A tryptophan near the end of a helix marked the site where a nanobody (VHH) was modelled against VirS, an HTH-type transcriptional regulator from Acinetobacter. All structures and binding outcomes here were computed, and none came from an experiment.

Target sequence: MQQSQALLEKLPNSTQLDERLQQAILKGLQKNQYHIANIAKQLNMSTRQLQRHLQEQNTTYQQRMQELRLLLARQYLQDPHLSLKEIALLLCYSEQSAFQRAFKLWTGLTPQQWRKENT

Starting nanobody: QVQLVESGGGLVRPGGSLRLSCAASGSISSFGAMGWYRQAPGKQRELVARIYAGGRINYADSVKGRFTISRDNAKNAVYLQMNSLKPEDTAVYYCNAESLLSPGEEYWGQGTQVTVSS

Modelled complex:
Amino acid sequence: MQQSQALLEKLPNSTQLDERLQQAILKGLQKNQYHIANIAKQLNMSTRQLQRHLQEQNTTYQQRMQELRLLLARQYLQDPHLSLKEIALLLCYSEQSAFQRAFKLWTGLTPQQWRKENT
Amino acid sequence: QVQLVESGGGLVRPGGSLRLSCAASGSISSFGAMGWYRQAPGKQRELVARIYAGGRINYADSVKGRFTISRDNAKNAVYLQMNSLKPEDTAVYYCNAESLLSPGEEYWGQGTQVTVSS
Repeated sequence: MQQSQALLEKLPNSTQLDERLQQAILKGLQKNQYHIANIAKQLNMSTRQLQRHLQEQNTTYQQRMQELRLLLARQYLQDPHLSLKEIALLLCYSEQSAFQRAFKLWTGLTPQQWRKENT
Repeated sequence: QVQLVESGGGLVRPGGSLRLSCAASGSISSFGAMGWYRQAPGKQRELVARIYAGGRINYADSVKGRFTISRDNAKNAVYLQMNSLKPEDTAVYYCNAESLLSPGEEYWGQGTQVTVSS
């Protein structure tokens, strides 16, 4: 919990809104409240305002959320005591297989292969 | 709706260089992987290079050291720098991208002709 929060606060971003968005998504994932309406409310923005800001950065909420989940996945995979099932749950994937497919598509490696190469 | 648009193909002499570009147009999309395939007359389409959003890159053995793939995630664009071109590199080159949000959902460009001839 605290370790993940600290790491997320140090992730590269392009604006202060990007930092606030990353923090809001992290909190939302912990509470299973990560839909754009939940996050926009936490940022004191309308959904349309948040979508517009992301459009200006040539991205979407779904893209930013998925990128953050997969960056967090790499951090969680550093801990050999966290199972792939636990990581999928922490990242709010519906199933372990959905996590594994997304991770492989993003990194080119399965989570287990990545863990072998990076732990 | 996502459309991939290639550019940069053409006719070059052996030993020459070309740079292919491909950008997604239409709706903003998230791609986990983007890349280039090629198909020469009478042959099957083959992978040339693939780059993942996380930075991993795969090349076909026949192009290693001569071709360089890169991507610009902000523009949803992928590029192929082709150096030391050979006649056997002659083919139609296709841009490909696979959706991160819907894995298995692939998009293909219309192709751009690369011809290497003396």

Numbering runs sequentially along each chain and follows no antibody scheme. In the starting model, the binder's CDR2 met that tryptophan, Trp106, through backbone hydrogen bonds from Ala53 and Gly54, while its Arg56 formed a salt bridge with target Glu117. CDR3 lay against the target helices bearing Gln66 and Leu105, and CDR1 reached target Asn58 and Gln63. Each trial made one replacement in the current lead, meaning the best design so far, which was initially the starting nanobody.

For the L100M variant, predicted affinity declined. In CDR3, Leu100 had nestled among target Gln66, Leu70, Ala102, Leu105 and Trp106, a largely hydrophobic patch. Methionine gave no reliable pose, so being nonpolar was apparently not enough, perhaps because its flexible chain is harder to hold in place.

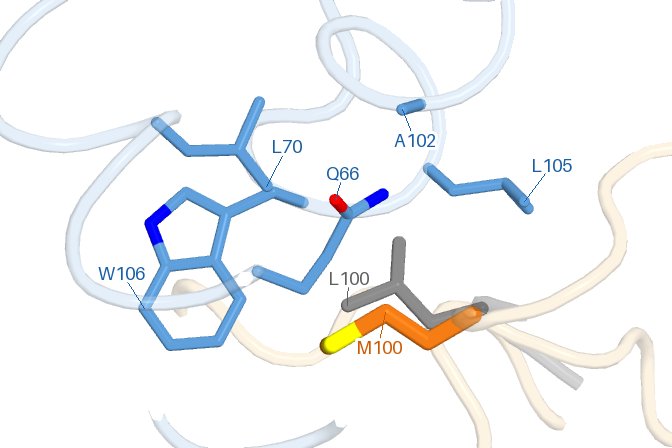
L100M beside target Gln66, Leu70, Ala102, Leu105 and Trp106, with the old side chain gray, the new one orange and target residues blue. The close-ups each come from a single predicted structure, whose polar contacts are dashed; some don't hold up in repeat predictions, and the text doesn't count them.

The calculation for G32R gave much weaker binding. Gly32 of CDR1 had only grazed target Leu105 and Trp106, and the variant could not be placed with confidence. There may have been too little room for a long, charged side chain.

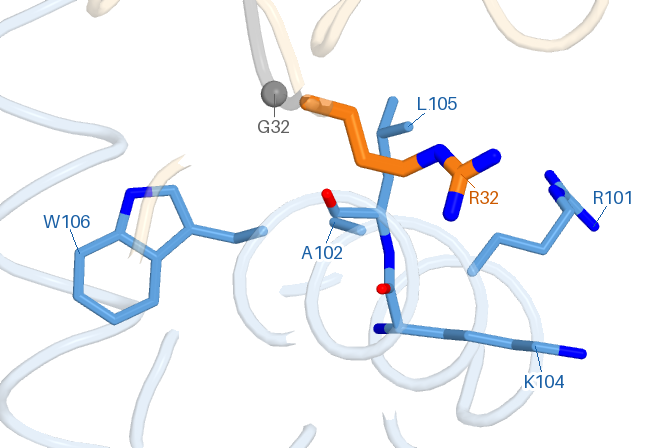
G32R laid onto the earlier design's pose, near target Arg101, Leu105 and Trp106.

Computationally, the binder carrying L100R bound far less favorably than the current lead. No dependable complex emerged. Arginine would bring a charge to where leucine had met target Leu70, Leu105 and Trp106, and shedding water from that charge was probably costly.

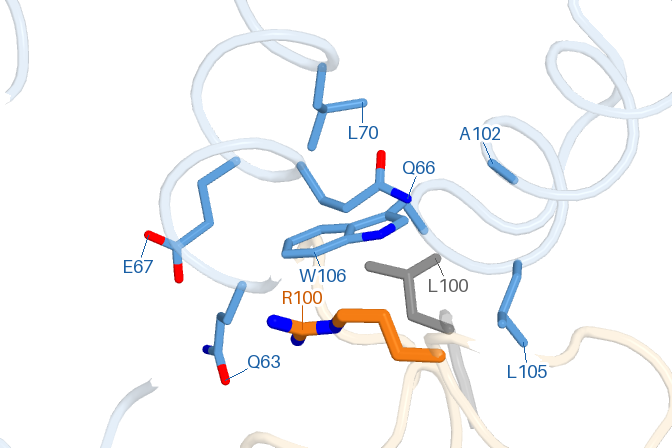
L100R with target Gln66, Glu67, Leu70, Leu105 and Trp106.

The next replacement, G32P, was predicted to destabilize binding. Glycine's light touch on target Leu105 and Trp106 gave way to an uncertain pose. Since arginine had also lost ground, this position may need glycine's small size or backbone freedom.

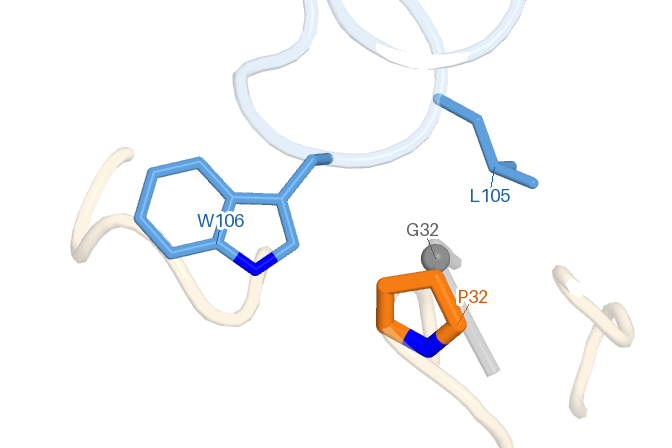
G32P next to target Leu105 and Trp106.

The I28E change seemed to do little to predicted binding and was not kept. Ile28 of CDR1 had rested on target Asn58, whereas glutamate merely brushed Gln63. Binder Ser29 gained a hydrogen bond to Gln63 and binder Leu100 lost its contact with target Leu70, shifts that may have offset each other.

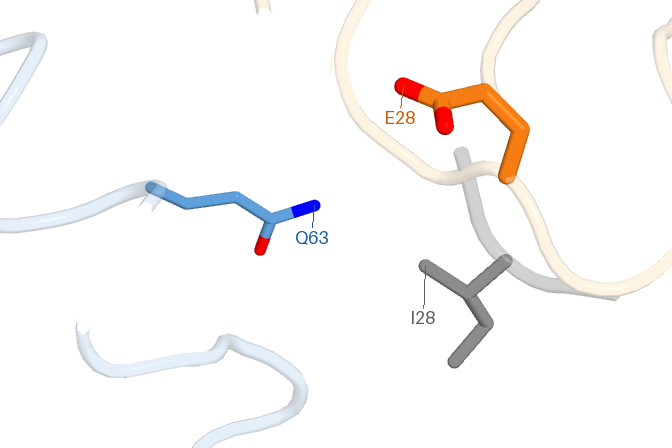
I28E near target Gln63, with the old binder laid onto the new pose.

For the S29N variant, computed affinity held steady, and serine stayed. Both side chains only skimmed target Gln63, so exchanging a hydroxyl for an amide at this CDR1 position apparently added nothing useful.

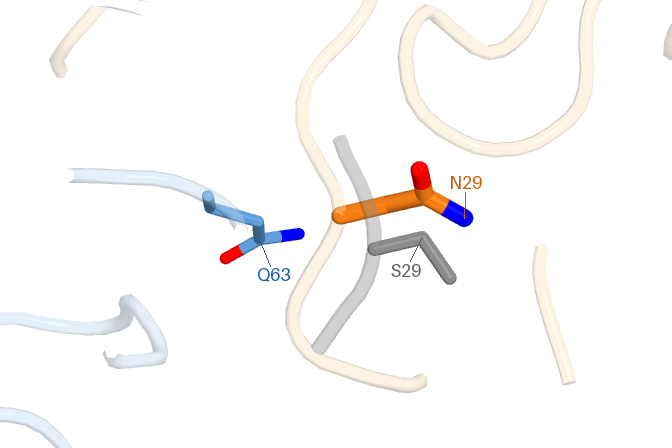
S29N beside target Gln63.

Much weaker binding was computed for Y52D. In CDR2, Tyr52 had lain against target Thr107 and Gly108, where the helix runs into a loop. Aspartate yielded no trustworthy pose, and a short, charged group plausibly could not cover that surface as a flat ring did.

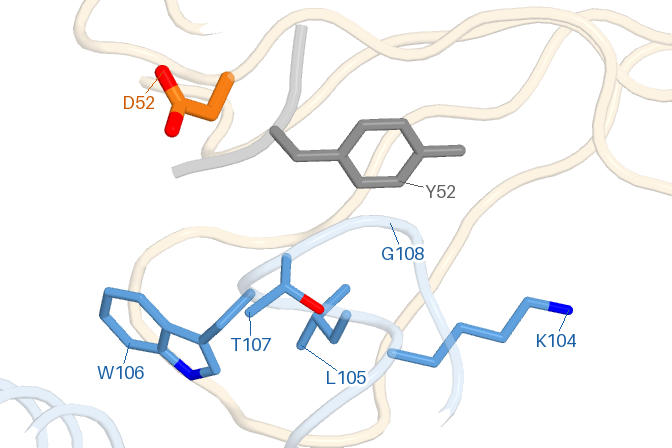
Y52D with the target stretch from Lys104 to Gly108.

In the model, the binder carrying Y52L compared very unfavorably with the current lead. Without the ring against target Thr107 and Gly108, its placement was again uncertain. Leucine is hydrophobic but branched, which suggested that ring shape mattered more than greasiness.

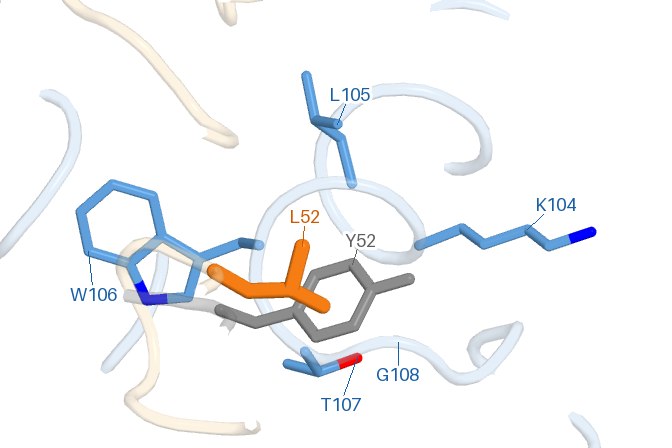
Y52L alongside target residues Lys104 to Gly108.

The predicted verdict on L100D was that it destabilized binding. No convincing arrangement replaced leucine's fit against target Leu70, Leu105 and Trp106. A carboxylate probably suited this nonpolar patch poorly, much as the positive charge had.

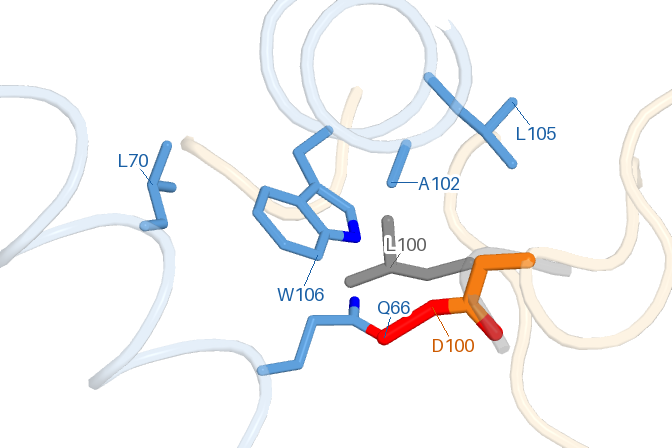
L100D among target Gln66, Leu70, Ala102, Leu105 and Trp106.

The I28H change appeared to leave modelled binding about where it was, and it was set aside. Histidine leaned on target Asn58 as isoleucine had. Binder Leu100 lost its packing against target Leu70, at no evident cost.

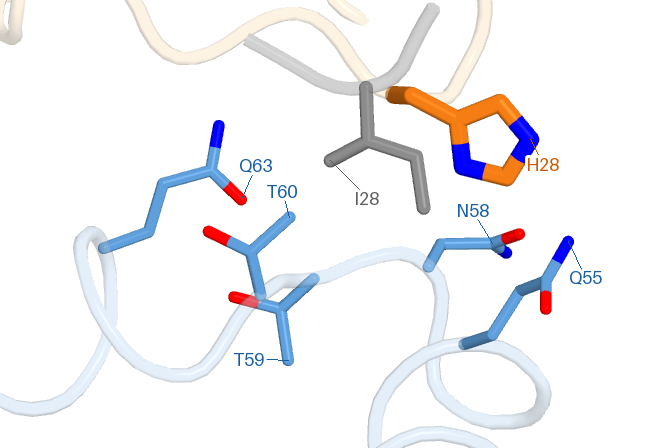
I28H with target Gln55, Asn58, Thr59, Thr60 and Gln63.

For the E98R variant, predicted affinity fell sharply. Glu98 of CDR3 had pressed against target Leu105, and arginine left the binding mode unresolved. Reversing the charge near target Arg101 and Lys104 might be unfavorable, although the glutamate had shown no salt bridge to either.

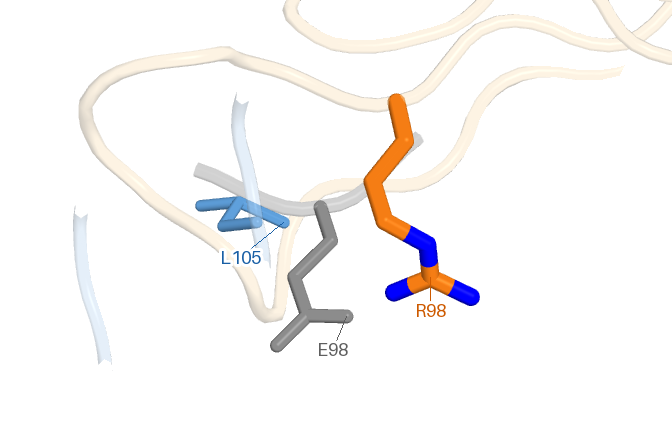
E98R beside target Leu105.

The calculation for S29L gave essentially unaltered binding, so the current lead stood. Like serine, leucine made only glancing contact with target Gln63, apparently finding little surface to bury. Binder Ile28 also slipped off target Asn58.

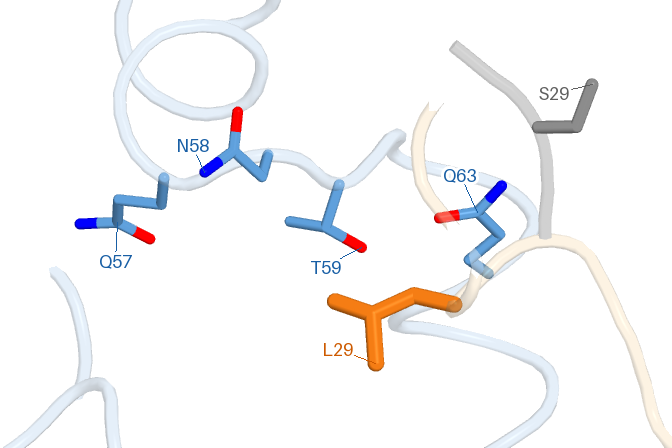
S29L near target Gln57, Asn58, Thr59 and Gln63, with the old binder laid onto the new pose.

Computationally, the binder carrying I28Y bound comparably to the current lead and did not displace it. Tyrosine settled against target Gln63 in place of Asn58. That such different side chains fared alike suggested that position 28 was peripheral.

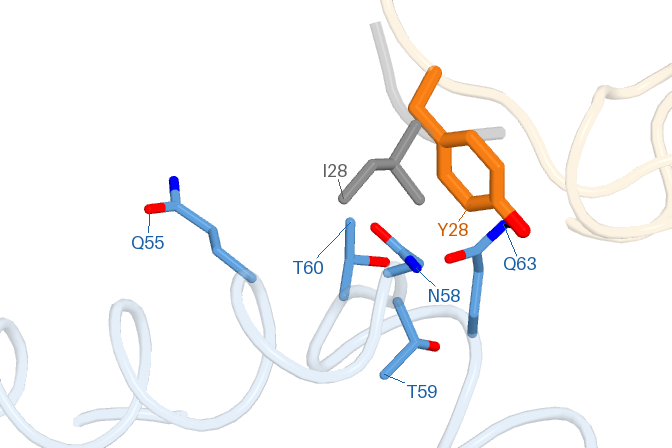
I28Y with target Gln55, Asn58, Thr59, Thr60 and Gln63.

Replacement E98D came out as destabilizing in the prediction. Aspartate kept the charge but produced no credible pose. Being one methylene shorter, it may have failed to reach target Leu105 as glutamate did, implying that negative charge alone was insufficient.

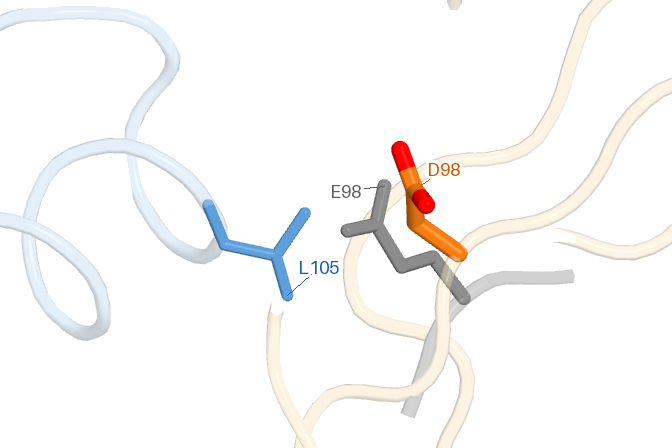
E98D next to target Leu105.

The Y52H change seemed to help predicted binding greatly, and this variant became the current lead. Histidine preserved the packing against target Thr107 and Gly108 and added a hydrogen bond to the backbone of Leu105, although binder Leu100 no longer packed against that residue. Backbone carbonyls at a helix end often lack partners within the helix. A compact ring with a hydrogen-bond donor could plausibly satisfy one while still lying flat, a combination that aspartate and leucine could not offer.

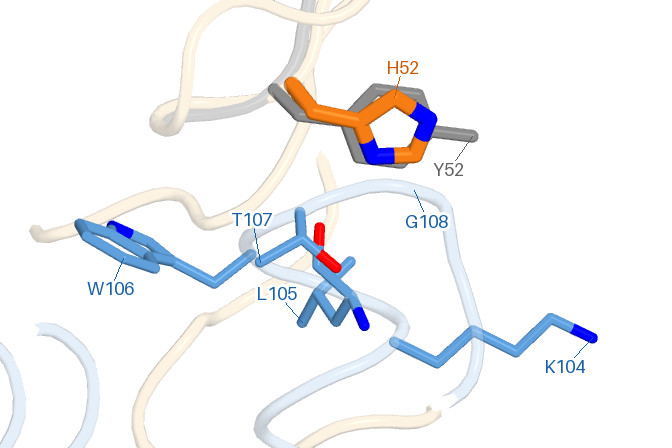
Y52H with target Lys104, Leu105, Trp106, Thr107 and Gly108.

For the A53G variant, built on Y52H, predicted affinity improved, and both replacements were carried forward. In the Y52H model, Ala53 had simply rested against target Trp106, whereas glycine made a backbone-to-backbone hydrogen bond with it, as alanine had in the starting model. Removing the methyl group may have let CDR2 recover that bond while accommodating His52.

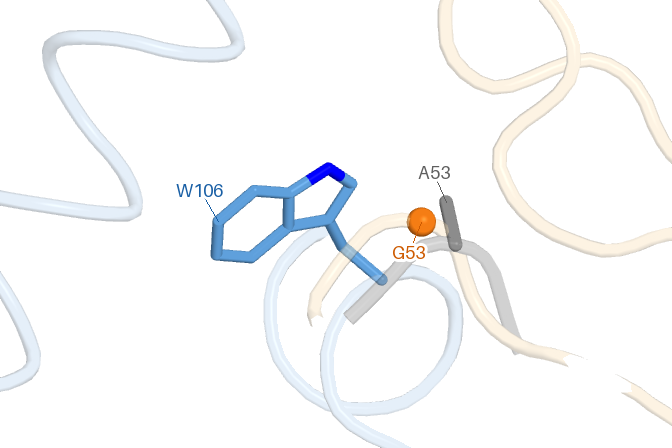
A53G beside target Trp106.

Binding computed for L100F was about the same as for the current lead, so leucine was retained. By then, Leu100 lay against just Gln66 and Trp106 of the target. Phenylalanine kept these and reached Gln63, Glu67 and Leu70, while binder Arg56 gained contact with target Thr107. A rigid hydrophobic ring seemed to be tolerated, but the contacts did not explain why wider coverage brought no gain.

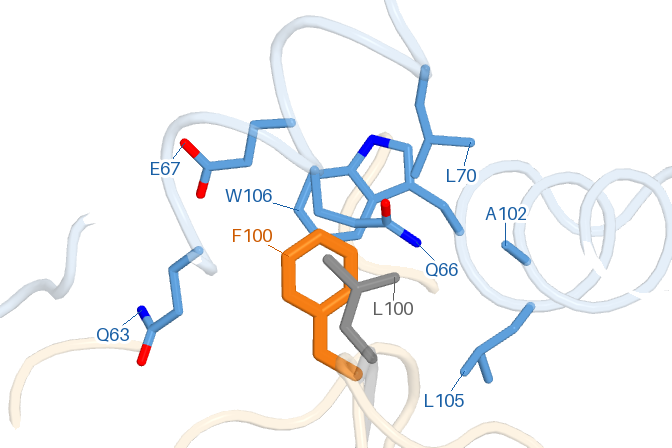
L100F among target Gln63, Gln66, Glu67, Leu70 and Trp106.

The best design overall carried Y52H and A53G. It was predicted to bind far better than the starting nanobody, with moderate confidence in the modelled interface.

Final nanobody: QVQLVESGGGLVRPGGSLRLSCAASGSISSFGAMGWYRQAPGKQRELVARIHGGGRINYADSVKGRFTISRDNAKNAVYLQMNSLKPEDTAVYYCNAESLLSPGEEYWGQGTQVTVSS

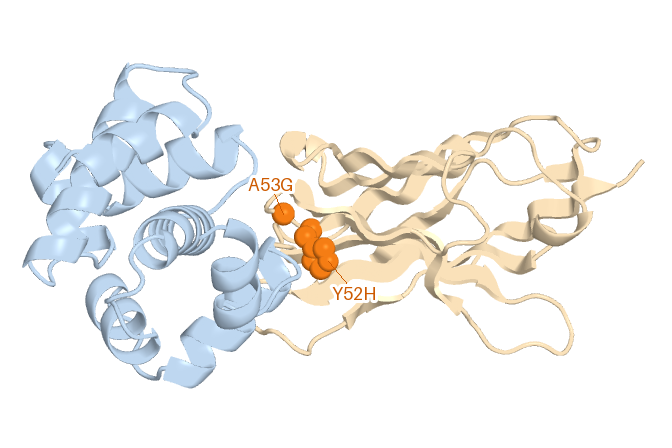
The whole final complex, with the target pale blue, the binder pale orange and the Y52H and A53G replacements as orange spheres.

Taken together, the predictions favored a binder that gripped the target's backbone at the helix end around Leu105 and Trp106. In CDR2, that meant histidine at 52 for both packing and hydrogen bonding, followed by glycines at 53 and 54 bonded to target Trp106. In CDR3, they favored leucine or phenylalanine at 100, against target Gln66 and Trp106, and glutamate at 98, against Leu105. Further contacts came from binder positions that were never varied, including Arg56 with target Glu117, framework Ala74 with Asn58, Leu101 with Gln62 and Gln66, and Pro103 with Arg101 and Leu105.

Binder positions 28 and 29 accepted every replacement tried but offered no predicted gain. The models argued against aspartate or leucine at 52, a charge or methionine at 100, a shorter or oppositely charged side chain at 98, and arginine or proline in place of Gly32.